The starting design is a 70-residue minibinder that lays its first and third helices against a DNA-binding transcriptional regulator of the PadR family. Its structures and binding outcomes are all in silico predictions, computed rather than measured.

Starting design: SDDEMAVRVARSLLERLGRETKDPEIKRRAERALRALERFAREGRFDAIDQVADQPFFEPALVVIEAAAQ

Target: MKDDTTESGDAHSCDPAGNPAHFPSTVAPPADEDPTLATHEQELRRGTVVFASLVACRSPQYGYSLLSTLTEAGIPTEANTLYPLLRRLEKQGLLTAEWNTEQTRPRKYYTVTDKGAEVADRLHSHWLALNSSITTLWKEGTR

On the first helix, binder Met5, Ala6 and Val9 gather around Trp99 on a target strand, while binder Asp3 pairs with target Arg87. On the third, binder Asp50 forms salt bridges with target Arg87 and Lys108, and binder Asp54 hydrogen-bonds to the side chain of target Tyr83 and the backbone of target Gly63 and Tyr64. Each step makes substitutions in the best binder so far, called the reference, which is initially this design.

The first step changes methionine 5 to tyrosine and glutamine 51 to valine, and the flag is for a large predicted loss of affinity. Met5 rests on target Trp99 and Gln51 on target Tyr83, but the variant has no reliable pose. A rigid ring may fit poorly in place of flexible methionine, or valine may be too short and too unfavorable in a helix; the effects cannot be separated.

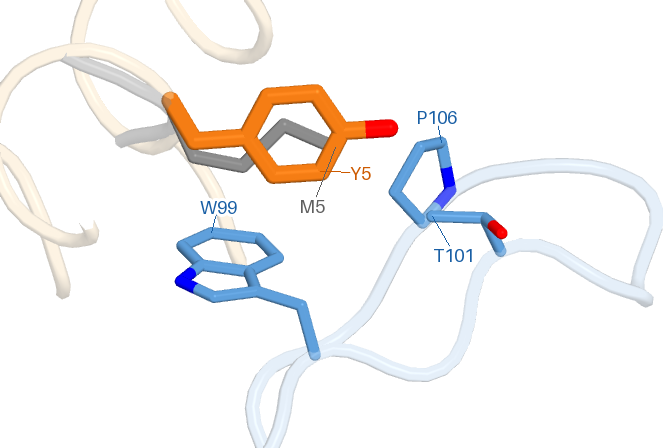
Methionine 5 to tyrosine, overlaid on the earlier pose near target Trp99 and Pro106, with the old side chain gray, the new one orange and target residues blue. In every panel, a dashed line is a polar contact in that particular model; the text goes by what most predictions agree on, which may be fewer bonds.

Changing glutamine 55 to serine is predicted to be affinity-neutral for the complex. This loop residue hydrogen-bonds to target Arg105 through its backbone, which serine does equally well. Binder Asp50 loses its salt bridge to target Lys108 without evident cost, and the reference stands.

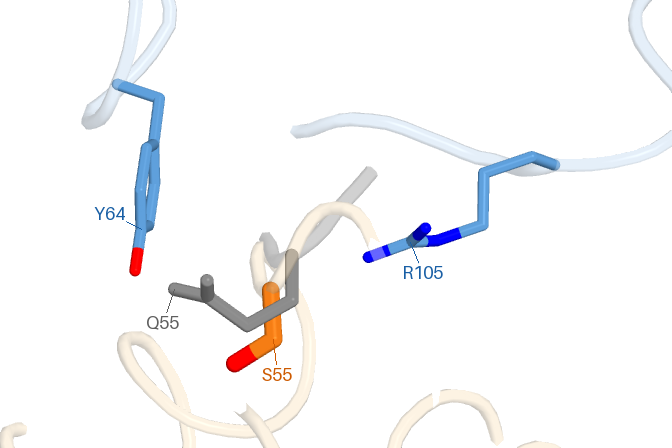
Glutamine 55 to serine, with target Tyr64 and Arg105.

Alanine 6 to phenylalanine enters as a predicted improvement on the reference. Alanine touches only target Trp99, whereas the ring also reaches target Lys108. Burying the indole and the lysine's hydrocarbon stem plausibly outweighs the lost contacts, including binder Val9 with Trp99 and binder Asp50 with Lys108. Binder Asp2 now lies against Lys108 and Asp50 against target Tyr83. Phe6 is carried forward.

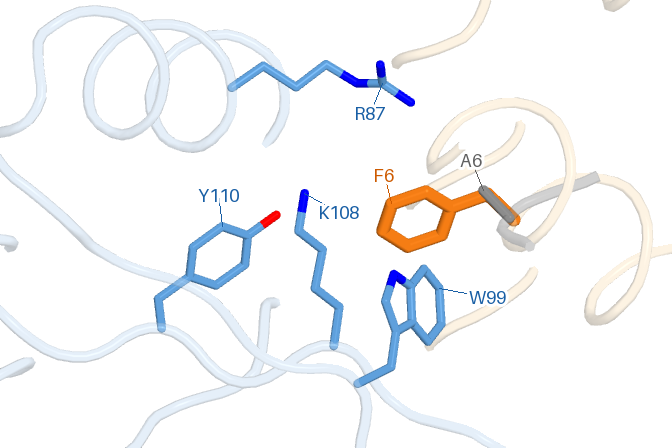
Alanine 6 to phenylalanine, with target Trp99 and Lys108.

The next step, aspartate 2 to serine, points to a loss in modelled affinity. Asp2 sits close to the like-charged target Glu90, but it hydrogen-bonds to target Trp99 and forms a salt bridge with target Lys108. Serine contacts and hydrogen-bonds to both partners without a charge. In this background, giving up the salt bridge may cost more than relieving the repulsion returns.

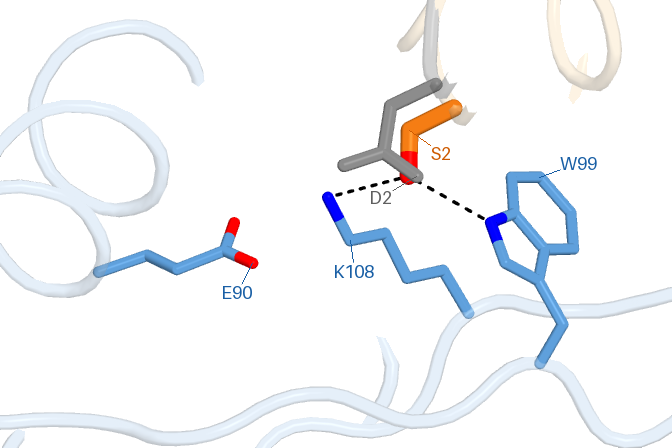
Aspartate 2 to serine, with target Glu90, Trp99 and Lys108.

Aspartate 2 to leucine, together with aspartate 50 to glutamate, is strongly affinity-reducing in the prediction. Leucine lies on target Trp99 but can neither hydrogen-bond to it nor pair with target Lys108. Glu50 retains target Tyr83 and Arg87 and adds a hydrogen bond to target Tyr110. The lost polar bonds at position 2 are the likelier cause, although this step alone cannot establish that.

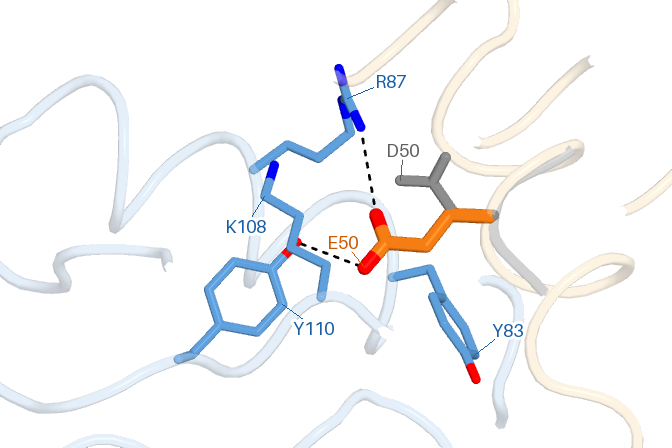
Aspartate 50 to glutamate, with the old binder overlaid on the new pose near target Tyr83, Arg87 and Tyr110.

Combining aspartate 2 to tryptophan with aspartate 50 to asparagine gives a large predicted regression from the reference. No dependable pose emerges. The pair removes the carboxylates facing target Lys108 and Arg87 and puts a bulky ring in a polar spot, and either could be responsible.

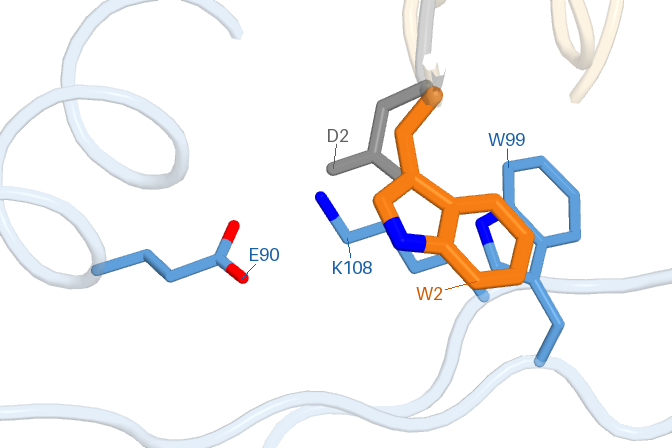
Aspartate 2 to tryptophan, overlaid on the earlier pose near target Glu90, Trp99 and Lys108.

Pairing aspartate 2 to serine with aspartate 50 to glutamate signals a gain in predicted affinity. Ser2 again hydrogen-bonds to target Trp99 and Lys108. Glu50 stays against target Tyr83 and, being a methylene longer, reaches the hydroxyl of target Tyr110, while the salt bridge to target Arg87 lapses. Since serine alone is a predicted loss, glutamate makes the difference in this background. Since leucine with the same glutamate fares far worse, position 2 matters too. Both substitutions join the reference.

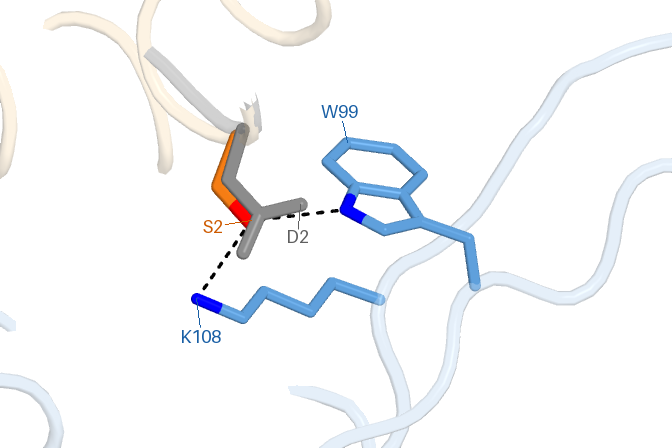
Aspartate 2 to serine, with the old binder overlaid on the new pose near target Trp99 and Lys108.

The phenylalanine 57 to tyrosine variant is expected to bind much as the reference does. Either ring only grazes target Arg105 from the binder's loop, so the added hydroxyl apparently has little to act on. It is not retained.

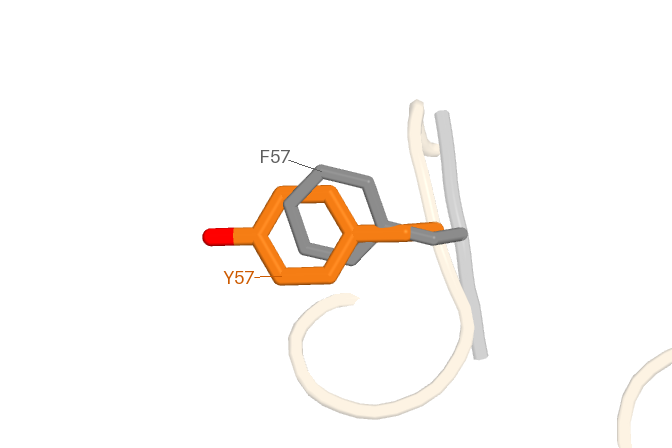
Phenylalanine 57 to tyrosine, with the old binder overlaid on the new pose and no target residue near enough to draw.

Serine 2 to glutamine, with phenylalanine 46 to tyrosine, registers as a predicted decline from the reference. Glutamine still touches target Trp99 and hydrogen-bonds to target Lys108, but it loses the hydrogen bond to the former and the packing against the latter. Either ring at 46 merely brushes target Arg87, so suspicion falls on the longer side chain at position 2.

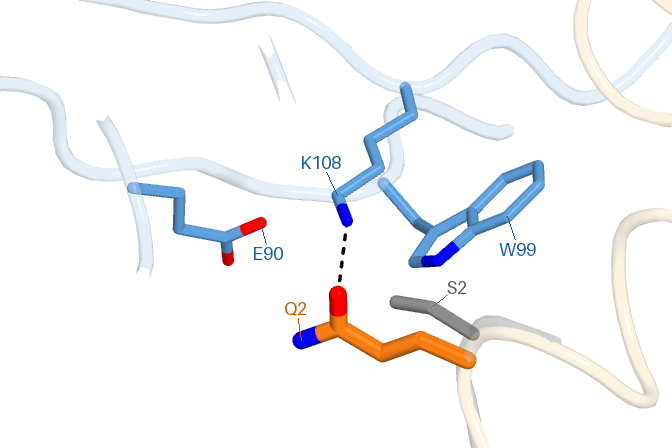
Serine 2 to glutamine, with target Glu90, Trp99 and Lys108.

For serine 2 to phenylalanine with phenylalanine 57 to tyrosine, the indication is weaker predicted binding. Phe2 spreads over target Ala97, Glu98, Trp99 and Lys108 but forfeits serine's hydrogen bonds. The pose shifts, binder Asp54 stops packing against target Tyr64, and Tyr57 has no lasting contact. As Tyr57 is neutral alone, the inference is that broader contact at position 2 cannot replace well-placed polar bonds.

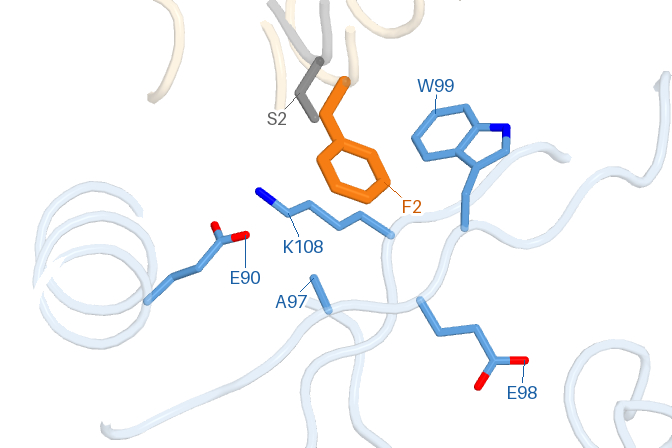
Serine 2 to phenylalanine, with target Ala97, Glu98, Trp99 and Lys108.

Changing aspartate 3 to phenylalanine and phenylalanine 46 to aspartate sharply reduces the computed affinity. The variant cannot be placed on the target with confidence. Asp3's salt bridge to target Arg87 is removed, and an acid at 46, near the same arginine, evidently does not compensate. Losing the ring at 46 may also do harm.

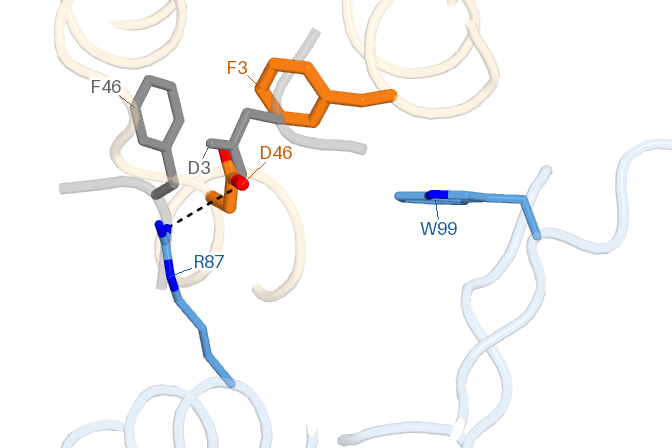
Aspartate 3 to phenylalanine and phenylalanine 46 to aspartate, with target Arg87 and Trp99.

Arginine 16 to glutamate, with phenylalanine 57 to threonine, is a predicted advance on the reference. The contacts do not explain it: position 16 has no stable partner before or after, and position 57 still only skims target Arg105. A more negative binder might suit this basic surface, or threonine might suit the loop, but neither substitution is isolated. Both are carried forward.

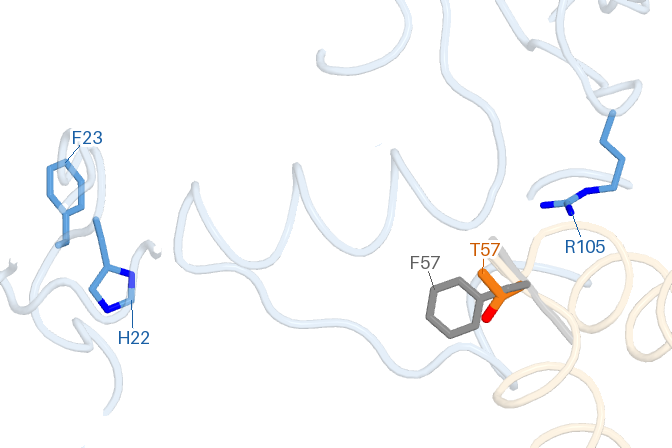
Phenylalanine 57 to threonine, with target His22, Phe23 and Arg105.

Phenylalanine 46 to alanine is marked by a steep fall in predicted affinity. No credible pose remains, a result that the ring's marginal contact with target Arg87 hardly accounts for. The ring may instead support the binder's third helix, which would fit the lost pose with aspartate here and the preserved pose with tyrosine.

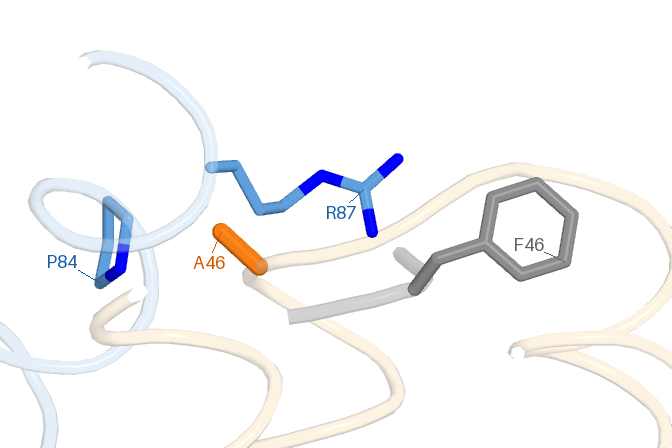
Phenylalanine 46 to alanine, overlaid on the earlier pose near target Pro84 and Arg87.

In the modelled complex, leucine 13 to isoleucine is affinity-neutral. Both isomers lie against target Arg105, suggesting that this flexible loop residue accepts a hydrophobic neighbor of either shape. Leucine stays.

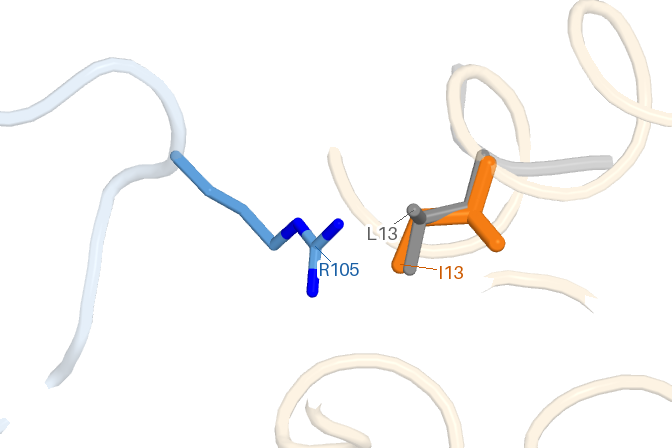
Leucine 13 to isoleucine, with target Arg105.

Phenylalanine 46 to tyrosine, with aspartate 47 to glutamate, leaves predicted binding level with the reference. Tyr46 remains at the fringe of target Arg87. Glu47 keeps aspartate's contacts with target Tyr83 and Pro84 and extends to Arg87, though without a salt bridge. An aromatic ring at 46 and an acid at 47 appear to tolerate modest variation, and neither substitution is adopted.

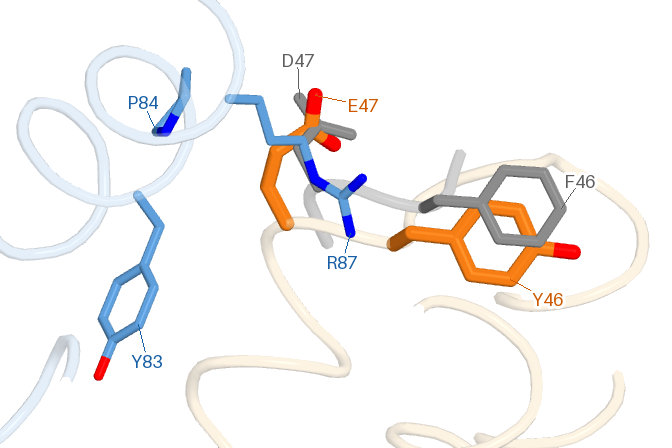
Phenylalanine 46 to tyrosine and aspartate 47 to glutamate, with target Tyr83, Pro84 and Arg87.

Aspartate 54 to phenylalanine, with glutamine 55 to isoleucine, points to a large loss of expected affinity. The pose becomes uncertain. Asp54 nestles among target Tyr62, Tyr64 and Tyr83, hydrogen-bonding to the Tyr83 side chain and the backbone of target Gly63 and Tyr64. Phenylalanine is too large to be a close mimic and cannot make those bonds. Isoleucine may contribute by disturbing Gln55's contacts with target Tyr64 and Arg105.

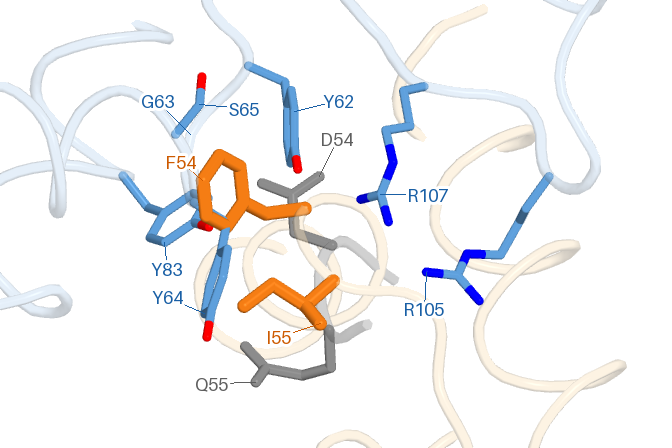
Aspartate 54 to phenylalanine and glutamine 55 to isoleucine, overlaid on the earlier pose near target Gly63, Tyr64, Tyr83 and Arg105.

Returning phenylalanine 6 to alanine and glutamate 50 to aspartate is predicted to reduce affinity. Position 6 loses target Lys108, and position 50 exchanges target Tyr83 and Tyr110 for salt bridges to target Arg87 and Lys108. The pose shifts, and binder Ser2 no longer packs against target Trp99 or Lys108. Consistent with the earlier steps, the restored salt bridges seem not to repay the lost packing and hydrogen bond.

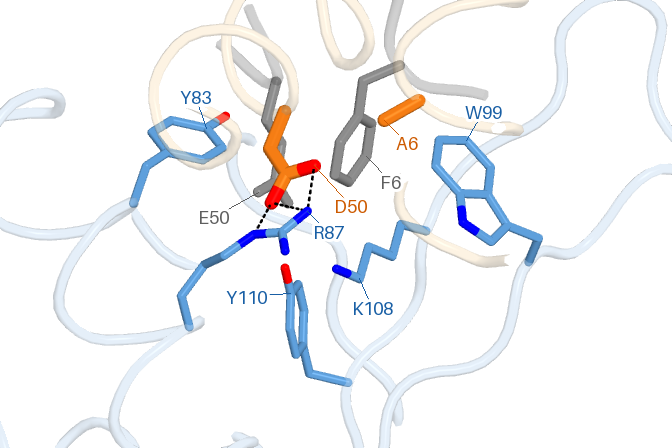
Phenylalanine 6 to alanine and glutamate 50 to aspartate, with target Tyr83, Arg87, Trp99, Lys108 and Tyr110.

Valine 9 to isoleucine, with aspartate 54 to phenylalanine, falls far below the reference in predicted binding. Again no convincing pose is found. Val9 rests on target Pro106, and isoleucine adds only a methylene. Phe54 is common to this loss and the earlier one, which implicates the removal of Asp54's hydrogen bonds, although it is never tested alone.

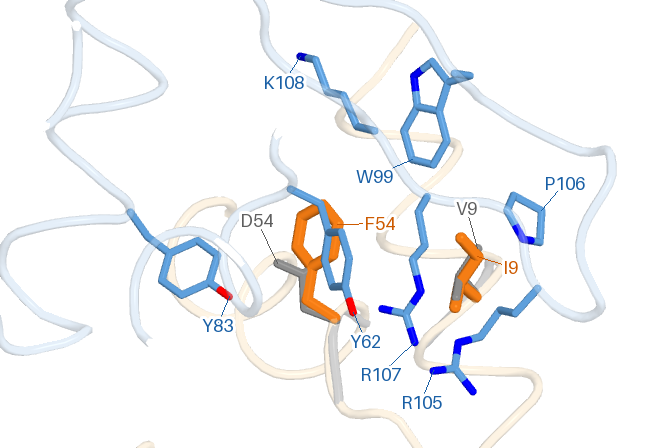
Valine 9 to isoleucine and aspartate 54 to phenylalanine, overlaid on the earlier pose near target Tyr62, Tyr83 and Pro106.

Phenylalanine 6 to aspartate, with glutamate 50 to tryptophan, carries a flag for a large predicted affinity loss. Asp6 forms a salt bridge with target Lys108 but leaves target Trp99. Trp50 spans target Tyr83, Arg87, Lys108 and Tyr110 but lacks the hydrogen bond to Tyr110. The pose shifts and binder Ser2 loses its hold on Trp99. Exchanging the aromatic and acidic roles of these positions seems to mismatch the surface, though neither can be blamed alone.

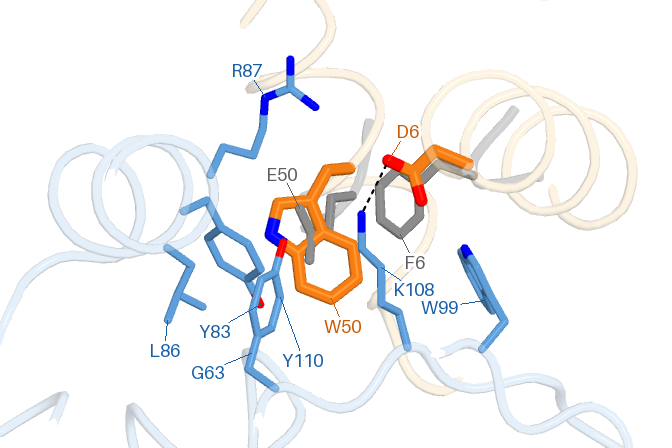
Phenylalanine 6 to aspartate and glutamate 50 to tryptophan, with target Tyr83, Arg87, Trp99, Lys108 and Tyr110.

The best design overall carries Ser2, Phe6, Glu16, Glu50 and Thr57. It has a confidently modelled interface and is predicted to bind far better than the starting design.

Final design: SSDEMFVRVARSLLEELGRETKDPEIKRRAERALRALERFAREGRFDAIEQVADQPTFEPALVVIEAAAQ

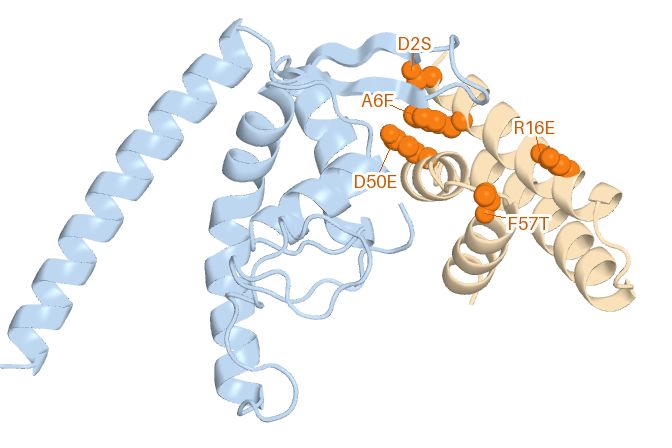
The final complex, with the target pale blue, the binder pale orange and side chains that differ from the start as orange spheres.

On the binder's first helix, the predictions favor an aromatic ring at position 6 against target Trp99 and Lys108, and a small hydrogen-bonding residue at 2, serine being favored when paired with Glu50. Hydrophobic side chains at 5, 9 and 13 cover target Trp99, Pro106 and Arg105, while Asp3 pairs with target Arg87, although most of these are only lightly tested. On the third helix, they favor glutamate at 50 to reach target Tyr110, aspartate at 54 to bond with target Tyr83 and the Gly63–Tyr64 backbone, and an aromatic ring at 46 despite its slight contact. Glu16 and Thr57 are favored as a pair, for reasons that remain unclear.

The predictions argue against long or hydrophobic side chains at 2, removing the ring at 6 or 46, and, on the evidence of paired substitutions, replacing the acids at 3, 50 or 54 with aromatic rings. At this site, a larger contact area or an extra salt bridge is no guarantee of better predicted binding when it displaces a well-placed ring or hydrogen bond.